Designing a minibinder for a Mesorhizobium cupin domain protein

A methionine offers its flexible, oily side chain from a helix of the target, a cupin domain protein from Mesorhizobium. The site around it also includes a strand and positively charged loop residues. Every structure and change in binding described here is computed, not measured.

Target sequence: MSIQKKSAPAEHLLMFLDTLVSVRLSASAGEDRISIIEHRMPYGSKTPMHIHRKEDEVFHVLDGTMRFRVEGKDTVAHAGQIVLAPKGIPHAFRVESVSGARCLTITTGGDFERMLREMAKPAASAELMPYVEPNLHIQQALAMACARNNIDIIGGPIA

Starting binder sequence: FNIQNFRSADEEKAEKILKAQADNLIEKYGVSPSEIETQLFELESNDDDGEKFFFGMIIFSNKKLDGDPELLEKAYDDYNEIVKAI

Predicted complex (target, then binder):
């Protein structure tokens, strides 16, 4: 007989909107403020079109398939592939694999990490829930948290 | 609902941007005034610089725009051009 323990969330596992996130390396750990955050995202998870004013954002896809639009050009990235969204350049992504996707974000200033920590809450479980479109209240909160952290939302998600 | 937002160091410019985009949504995209809400906030950056700025937000919903992603994208492009111009 096997007894299967339900996965308890790691002590630092956070829920950012419908995404499970784990800060693997905090911007506060080193003087160059490198931040590495692991994201687990459901099918259909997507961002608005946005710009980071002060930091590059690197995406390293670990599992699944993600569509990135960077400066108006689409790239479909699979596990092992890397996409750069340079500071000041508009970008967005959408998860296109039905099983969801997993990626790292790597940034060098702490802006994204601070925004994420403002918006996120402790995860109730390690299980990924289906994607749900954010309501108006959540969208407003996100826009303001981004603004306080040098991130400009300039358009909607990839259509 | 759709949100368009921007920041400005100048409150008067922020008010002009909000008005210009509301007018653009009405005149070019047929959005009714009752479908548009504008908000203006004074915010401070959470980074070490602590920059203070005005943050404008325009919130709208419209059956035609909400059902046509390409048209909505054009409306966002117009907005970003208005922000640059003012």
């Amino acid at each position: 007989m096997s007894i299967q323990k339900k996965s308890a969330p790691a002590e630092h596992l956070l829920m950012f909107l419908d995404t499970l996130v784990s800060v693997r390396l905090s911007a506060s750990a080193g003087e160059d403020r490198i931040s590495i955050i692991e994201h687990r995202m459901p099918y259909g998870s997507k961002t608005p079109m946005h710009i980071h004013r002060k930091e590059d954002e690197v995406f390293h896809v670990l599992d699944g398939t993600m569509r990135f639009r960077v400066e108006g050009k689409d790239t479909v990235a699979h596990a092992g592939q890397i996409v750069l969204a340079p500071k000041g350049i508009p970008h967005a992504f959408r998860v296109e694999s039905v099983s969801g996707a997993r990626c790292l974000t790597i940034t060098t200033g702490g802006d994204f990490e601070r925004m994420l920590r403002e918006m996120a809450k402790p995860a109730a479980s390690a299980e990924l829930m289906p994607y749900v479109e954010p309501n108006l209240h959540i969208q407003q909160a996100l826009a303001m948290a981004c603004a306080r952290n040098n991130i400009d939302i300039i358009g909607g998600p990839i259509a | 609902f759709n949100i368009q937002n921007f920041r400005s160091a100048d409150e008067e410019k922020a008010e002009k941007i909000l008005k210009a985009q509301a007018d653009n949504l009405i005149e070019k995209y047929g959005v009714s005034p009752s479908e548009i809400e504008t908000q203006l906030f004074e915010l401070e950056s959470n980074d070490d610089d602590g920059e203070k700025f005005f943050f404008g937000m325009i919130i709208f919903s419209n059956k035609k725009l909400d059902g046509d992603p390409e048209l909505l994208e054009k409306a966002y492009d117009d907005y970003n051009e208005i922000v640059k111009a003012i």

The 86-residue binder begins with Phe41, Leu43, Phe55 and Met57 against that methionine, the target's Met144. Each step applies mutations to the best design so far and is compared with it.

Is predicted binding lower or higher after Asp48→Glu + Tyr79→Leu, in a loop and a helix where neither original residue steadily touches the target? Higher, and both mutations are carried forward. The new side chains make no steady contact either, so any benefit is probably indirect. Some contacts fade elsewhere, but the binder's Asn5 now pairs backbones with the target's Ile153, and its Gln4 rests against the target's Ile154.

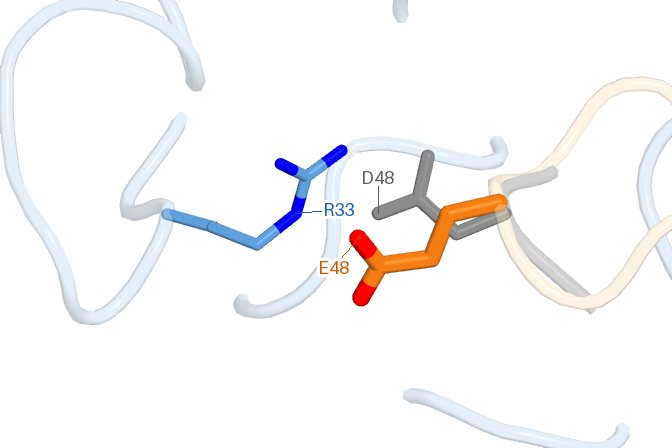
Asp48→Glu is shown with the target's Arg33, with the old side chain gray, the new one orange and the target blue. The close-ups each come from a single predicted structure, whose polar contacts are dashed; the text goes by what most predictions agree on, which may be fewer bonds.

Does Ser45→Glu + Tyr76→Thr sort as stronger, weaker or unchanged? The loop serine grazes the target's Arg148 and Asn150, and the helix tyrosine covers its Ile154, Gly155 and Gly156. Much weaker, by prediction. Glu45 forms a salt bridge with the target's Lys54, but Thr76 hardly reaches the strand, and the backbone pairing disappears. Glycines leave a flat surface that plausibly suits a broad ring.

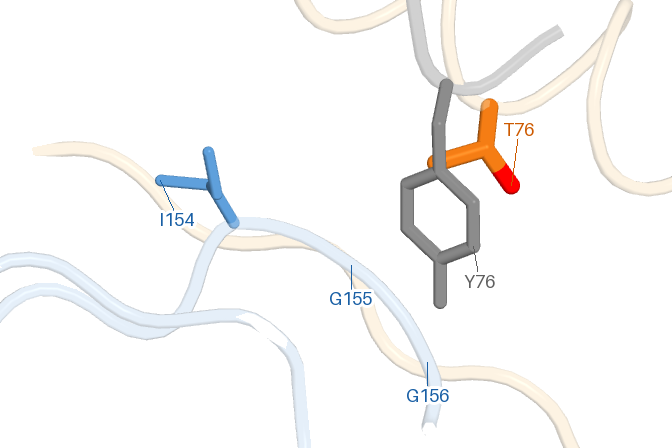
Tyr76→Thr is shown with the target's Ile154, Gly155 and Gly156.

Is Ile3→Leu + Gln39→Ile likely to gain or lose affinity? On the binder's first and second strands, Ile3 lies against the target's Gln139, and Gln39 brushes its Gln140. Likely neither: predicted affinity holds, and the mutations are not kept. Leu3 touches both glutamines while Ile39 stays marginal, which suggests that little of substance changes.

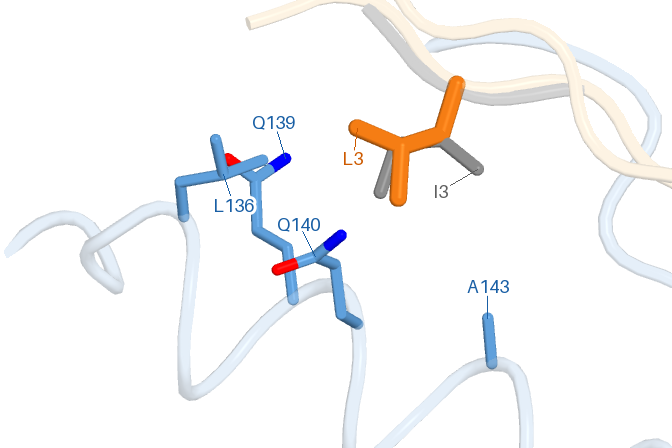
Ile3→Leu is shown with the target's Leu136, Gln139, Gln140 and Ala143.

Does binding fall or rise with Asn5→Lys + Met57→Gln? Asn5, on the first strand, hydrogen-bonds to the backbone of the target's Ile153, while Met57, on the third, leans on its Gln140. It is predicted to fall sharply. Lys5 touches the target's Ala143 and Ile153 without those hydrogen bonds, and Gln57 makes only glancing contact. Lost strand pairing and lost nonpolar packing may both contribute.

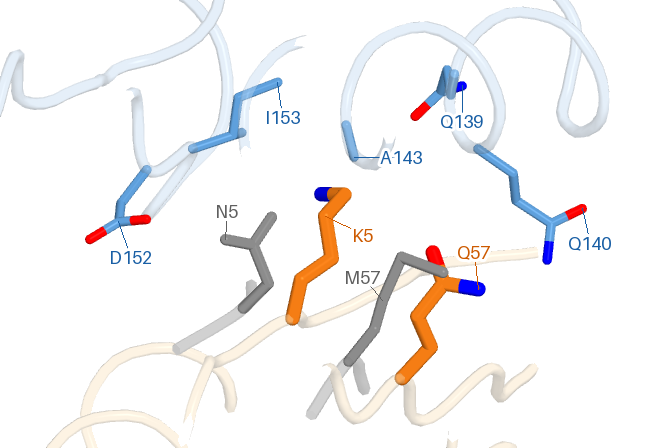
Asn5→Lys + Met57→Gln is shown with the target's Gln139, Gln140, Ala143, Asp152 and Ile153.

Where does Arg7→Asp + Asp47→Lys belong: stronger, weaker or no change? First-strand Arg7 lies against the target's Arg53 and hydrogen-bonds to its Asn150 and Ala147 backbone. Asp47, in a loop, binds the target's Lys54 and Asn150. Far weaker in the model. Asp7 gains a salt bridge to Arg53 but sits near the target's negative Asp152, while Lys47 faces the positive Lys54. Repulsion and missing hydrogen bonds probably outweigh the new bridge.

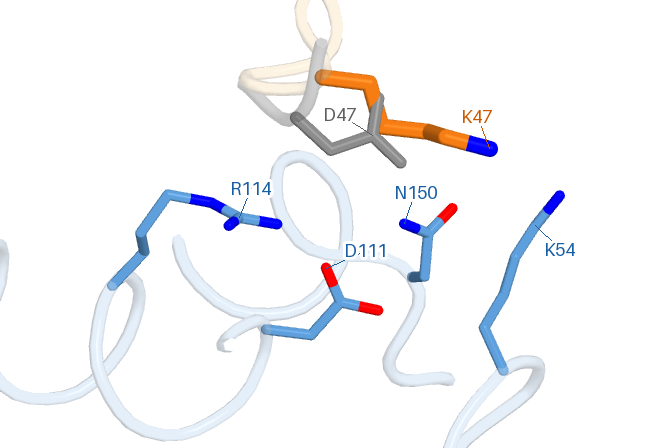
Asp47→Lys is shown with the target's Lys54, Asp111, Arg114 and Asn150.

Should Asp47→Glu + Phe53→Tyr gain or lose affinity, given that the aspartate engages the target's Lys54 and Asn150 and the third-strand phenylalanine covers its Ala147? A large loss is predicted. Glu47 keeps the salt bridge but drops the bond to Asn150, and the binder's Asp49 lets go of Lys54. Tyr53 trades packing for a hydrogen bond to Ala147's backbone. Even a slightly longer side chain may upset the fit at either position.

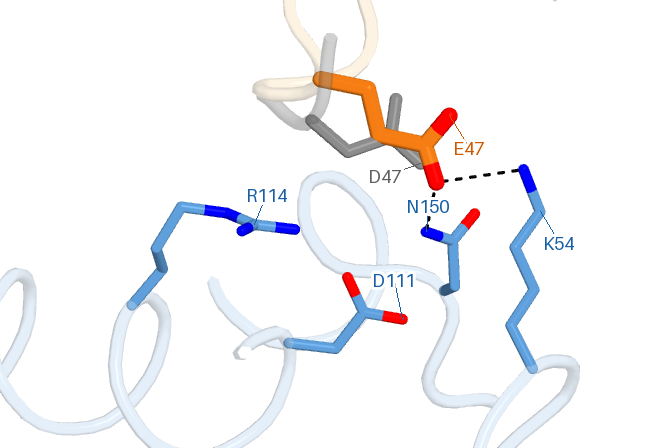
Asp47→Glu is shown with the target's Lys54, Asp111, Arg114 and Asn150.

Is binding lower or higher after Phe1→Ile + Gln4→Lys? The terminal Phe1 touches the target's Leu136 and bonds through its backbone to Gln139, while Gln4 meets the target's Ile154. Lower, the prediction says. Ile1 makes only faint contact and Lys4 still reaches Ile154. The binder also loses its pairing at Asn5 and Tyr76's contact with Ile154, so a shift of the first strand may be responsible.

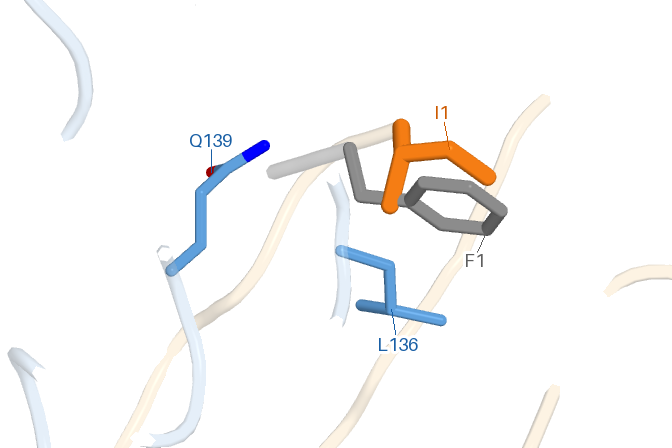
Phe1→Ile is shown with the target's Leu136 and Gln139.

Stronger, weaker or unchanged: which describes Asn5→Leu + Asp47→His, replacing residues that bond to the target's Ile153 and to its Lys54 and Asn150, respectively? The computed binding is much weaker. Leu5 keeps the backbone pairing and reaches the target's Ala143 and Ala147, but the binder's Phe55 and Phe53 each lose one of those alanines, perhaps crowded out. His47 lacks the negative charge and forms no salt bridge.

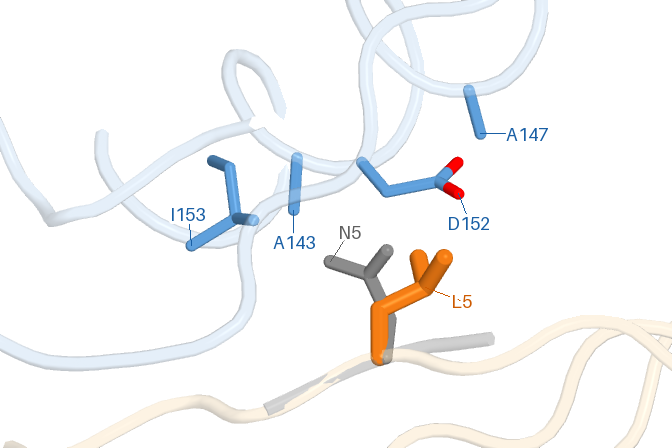
Asn5→Leu is shown with the target's Ala143, Ala147, Asp152 and Ile153.

Is affinity likely to grow or shrink with Ile3→Gln + Arg7→Tyr, where the isoleucine touches the target's Gln139 and the arginine bonds to its Ala147 and Asn150? It is expected to shrink greatly. Gln3 hydrogen-bonds to Gln139's backbone and touches the target's Ile153. Tyr7 rests against the target's Arg53 and Asp152 but replaces neither of arginine's hydrogen bonds, a plausible cost.

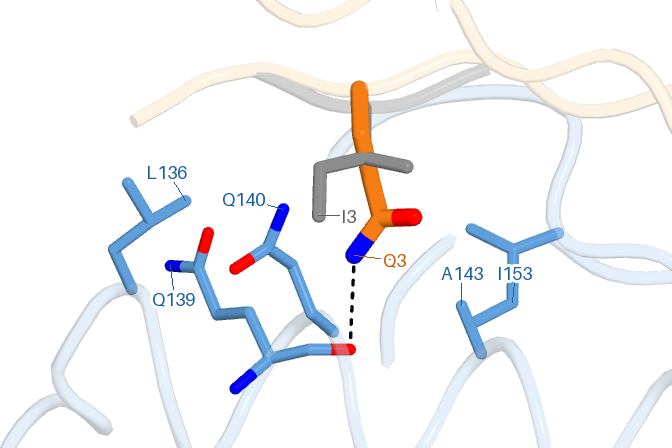
Ile3→Gln is shown with the target's Leu136, Gln139, Gln140, Ala143 and Ile153.

Does Asn5→Thr + Ile59→Thr lower or raise binding? Asn5 pairs with the target's Ile153, and third-strand Ile59 sits against its Leu136 and Gln140. It raises predicted binding, and both mutations are carried forward. Thr5 preserves the hydrogen bonds with a compact side chain well suited to strands. Thr59 still touches Leu136 and now hydrogen-bonds to Gln140, as does the binder's Glu37. Threonine's methyl and hydroxyl seem to match this mixed surface, though either mutation could supply the gain.

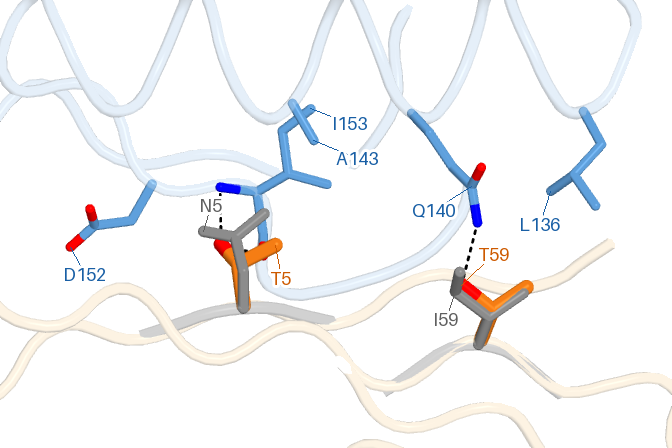
Asn5→Thr + Ile59→Thr is shown with the target's Leu136, Gln140, Ala143, Asp152 and Ile153.

Which bin fits Phe1→Gly + Glu48→Asp: stronger, weaker or no change? In the best design so far, Phe1 touches the target's Leu136, and Glu48 now forms a salt bridge with its Arg33. No change is predicted, and neither mutation stays. Both contacts vanish, while Gly1's backbone bonds to the target's Gln139 and the binder's Arg7 bridges to Asp152. The lost contacts may be minor or compensated.

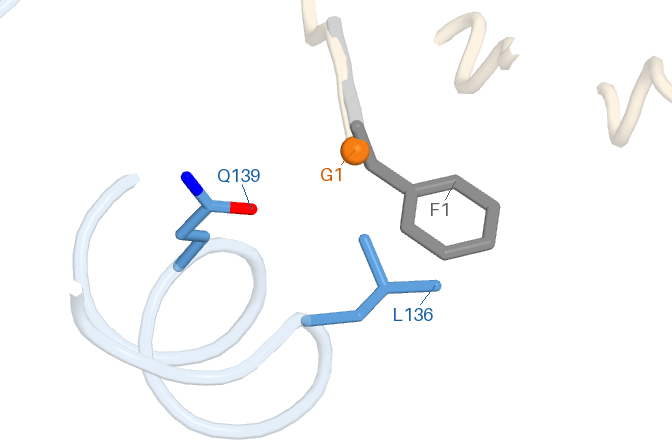
Phe1→Gly is shown with the target's Leu136 and Gln139.

Would Thr5→Glu + Ser45→Thr gain or lose affinity, with Thr5 bonded to the target's Ile153 and Ser45 skimming its Arg148 and Asn150? It is predicted to lose a great deal. Glu5 retains the hydrogen bonds but brings a negative charge beside the target's Asp152, a likely penalty. Thr45 presses on Arg148, and its share of the result is unclear.

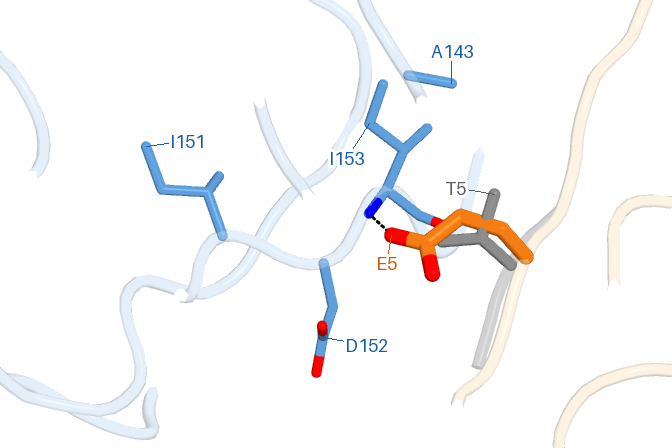
Thr5→Glu is shown with the target's Ala143, Ile151, Asp152 and Ile153.

Is binding lower or higher after Phe1→Asp + Glu48→Asp, at the residues meeting the target's Leu136 and Arg33? Neither; the prediction is essentially the same, and the best design so far stands. Asp1 still touches Leu136, while Asp48 has no steady partner. With glycine giving a similar result, the terminal ring appears dispensable.

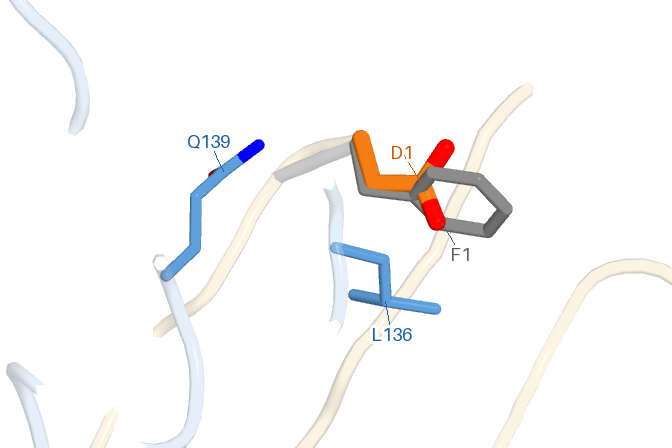
Phe1→Asp is shown with the target's Leu136 and Gln139.

Does Arg7→Met + Glu48→Tyr count as stronger, weaker or unchanged, when Arg7 bonds to the target's Ala147 and Asn150 and Glu48 to its Arg33? Weaker, as modelled. Met7 stays against the target's Arg53 but cannot donate side-chain hydrogen bonds, which may matter more than relieving charge repulsion. Tyr48 scarcely meets Arg33, and the binder's Asp49 loses its bridge to the target's Lys54.

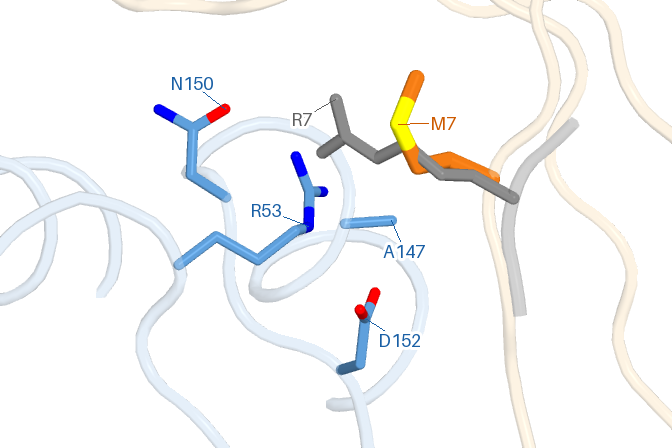
Arg7→Met is shown with the target's Arg53, Ala147, Asn150 and Asp152.

Is Arg7→Gln + Tyr76→Lys likely to gain or lose affinity, replacing the partner of the target's Ala147 and Asn150 and the ring over its Ile154 to Gly156? A steep loss is expected. Gln7 hydrogen-bonds to the target's Arg53 instead, Lys76 finds no steady contact, and the backbone pairing at the binder's Thr5 breaks. Arginine's reach and tyrosine's flat face may both help hold the strands together.

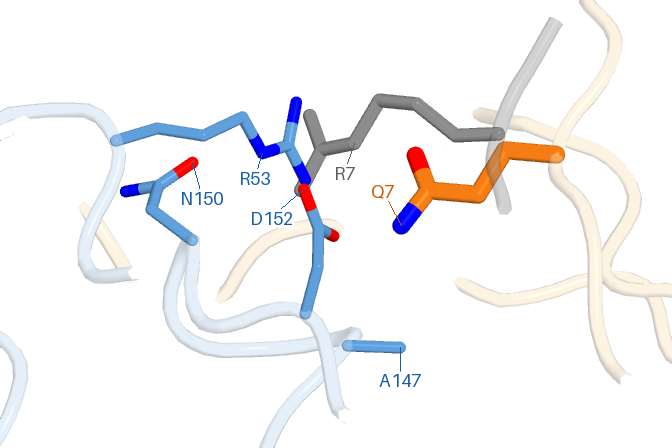
Arg7→Gln is shown with the target's Arg53, Ala147, Asn150 and Asp152.

The best design overall carries Asn5→Thr + Asp48→Glu + Ile59→Thr + Tyr79→Leu. It is predicted to bind far better than the start, with a confidently modelled interface.

Final binder sequence: FNIQTFRSADEEKAEKILKAQADNLIEKYGVSPSEIETQLFELESNDEDGEKFFFGMITFSNKKLDGDPELLEKAYDDLNEIVKAI

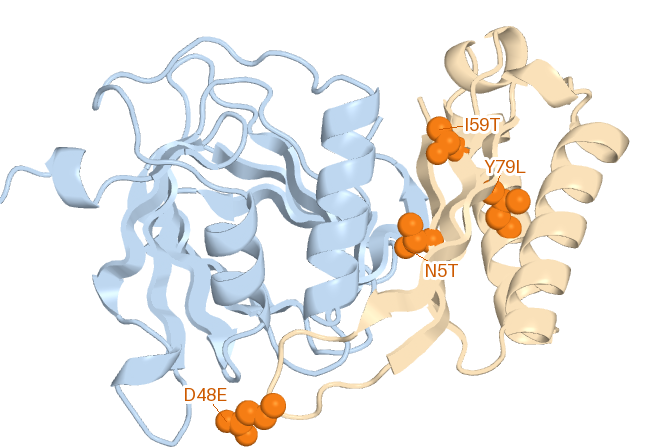
The final complex is shown with the target pale blue, the binder pale orange and the side chains that differ from the start as orange spheres.

What does this target want from a binder? Mutations came in pairs, so preferences at single positions are inferences. The predictions favor nonpolar cover for the target's Ala143, Met144 and Ala147, supplied by the binder's Phe41, Phe53 and Phe55. They favor a small polar residue such as threonine at binder position 5, paired with the target's Ile153, and a broad ring at 76 over the neighboring glycines. Threonine at binder position 59, beside Met57, suits the target's Leu136 and Gln140.

Among charged residues, the predictions favor Arg7 reaching the target's Ala147 and Asn150, and Asp47 with Asp49 facing its Lys54. Binder position 1 looks tolerant, and 48 accepts either acid. They disfavor long or charged side chains at binder position 5, replacing Arg7, Asp47 or Tyr76, and gaining a salt bridge at the expense of strand pairing.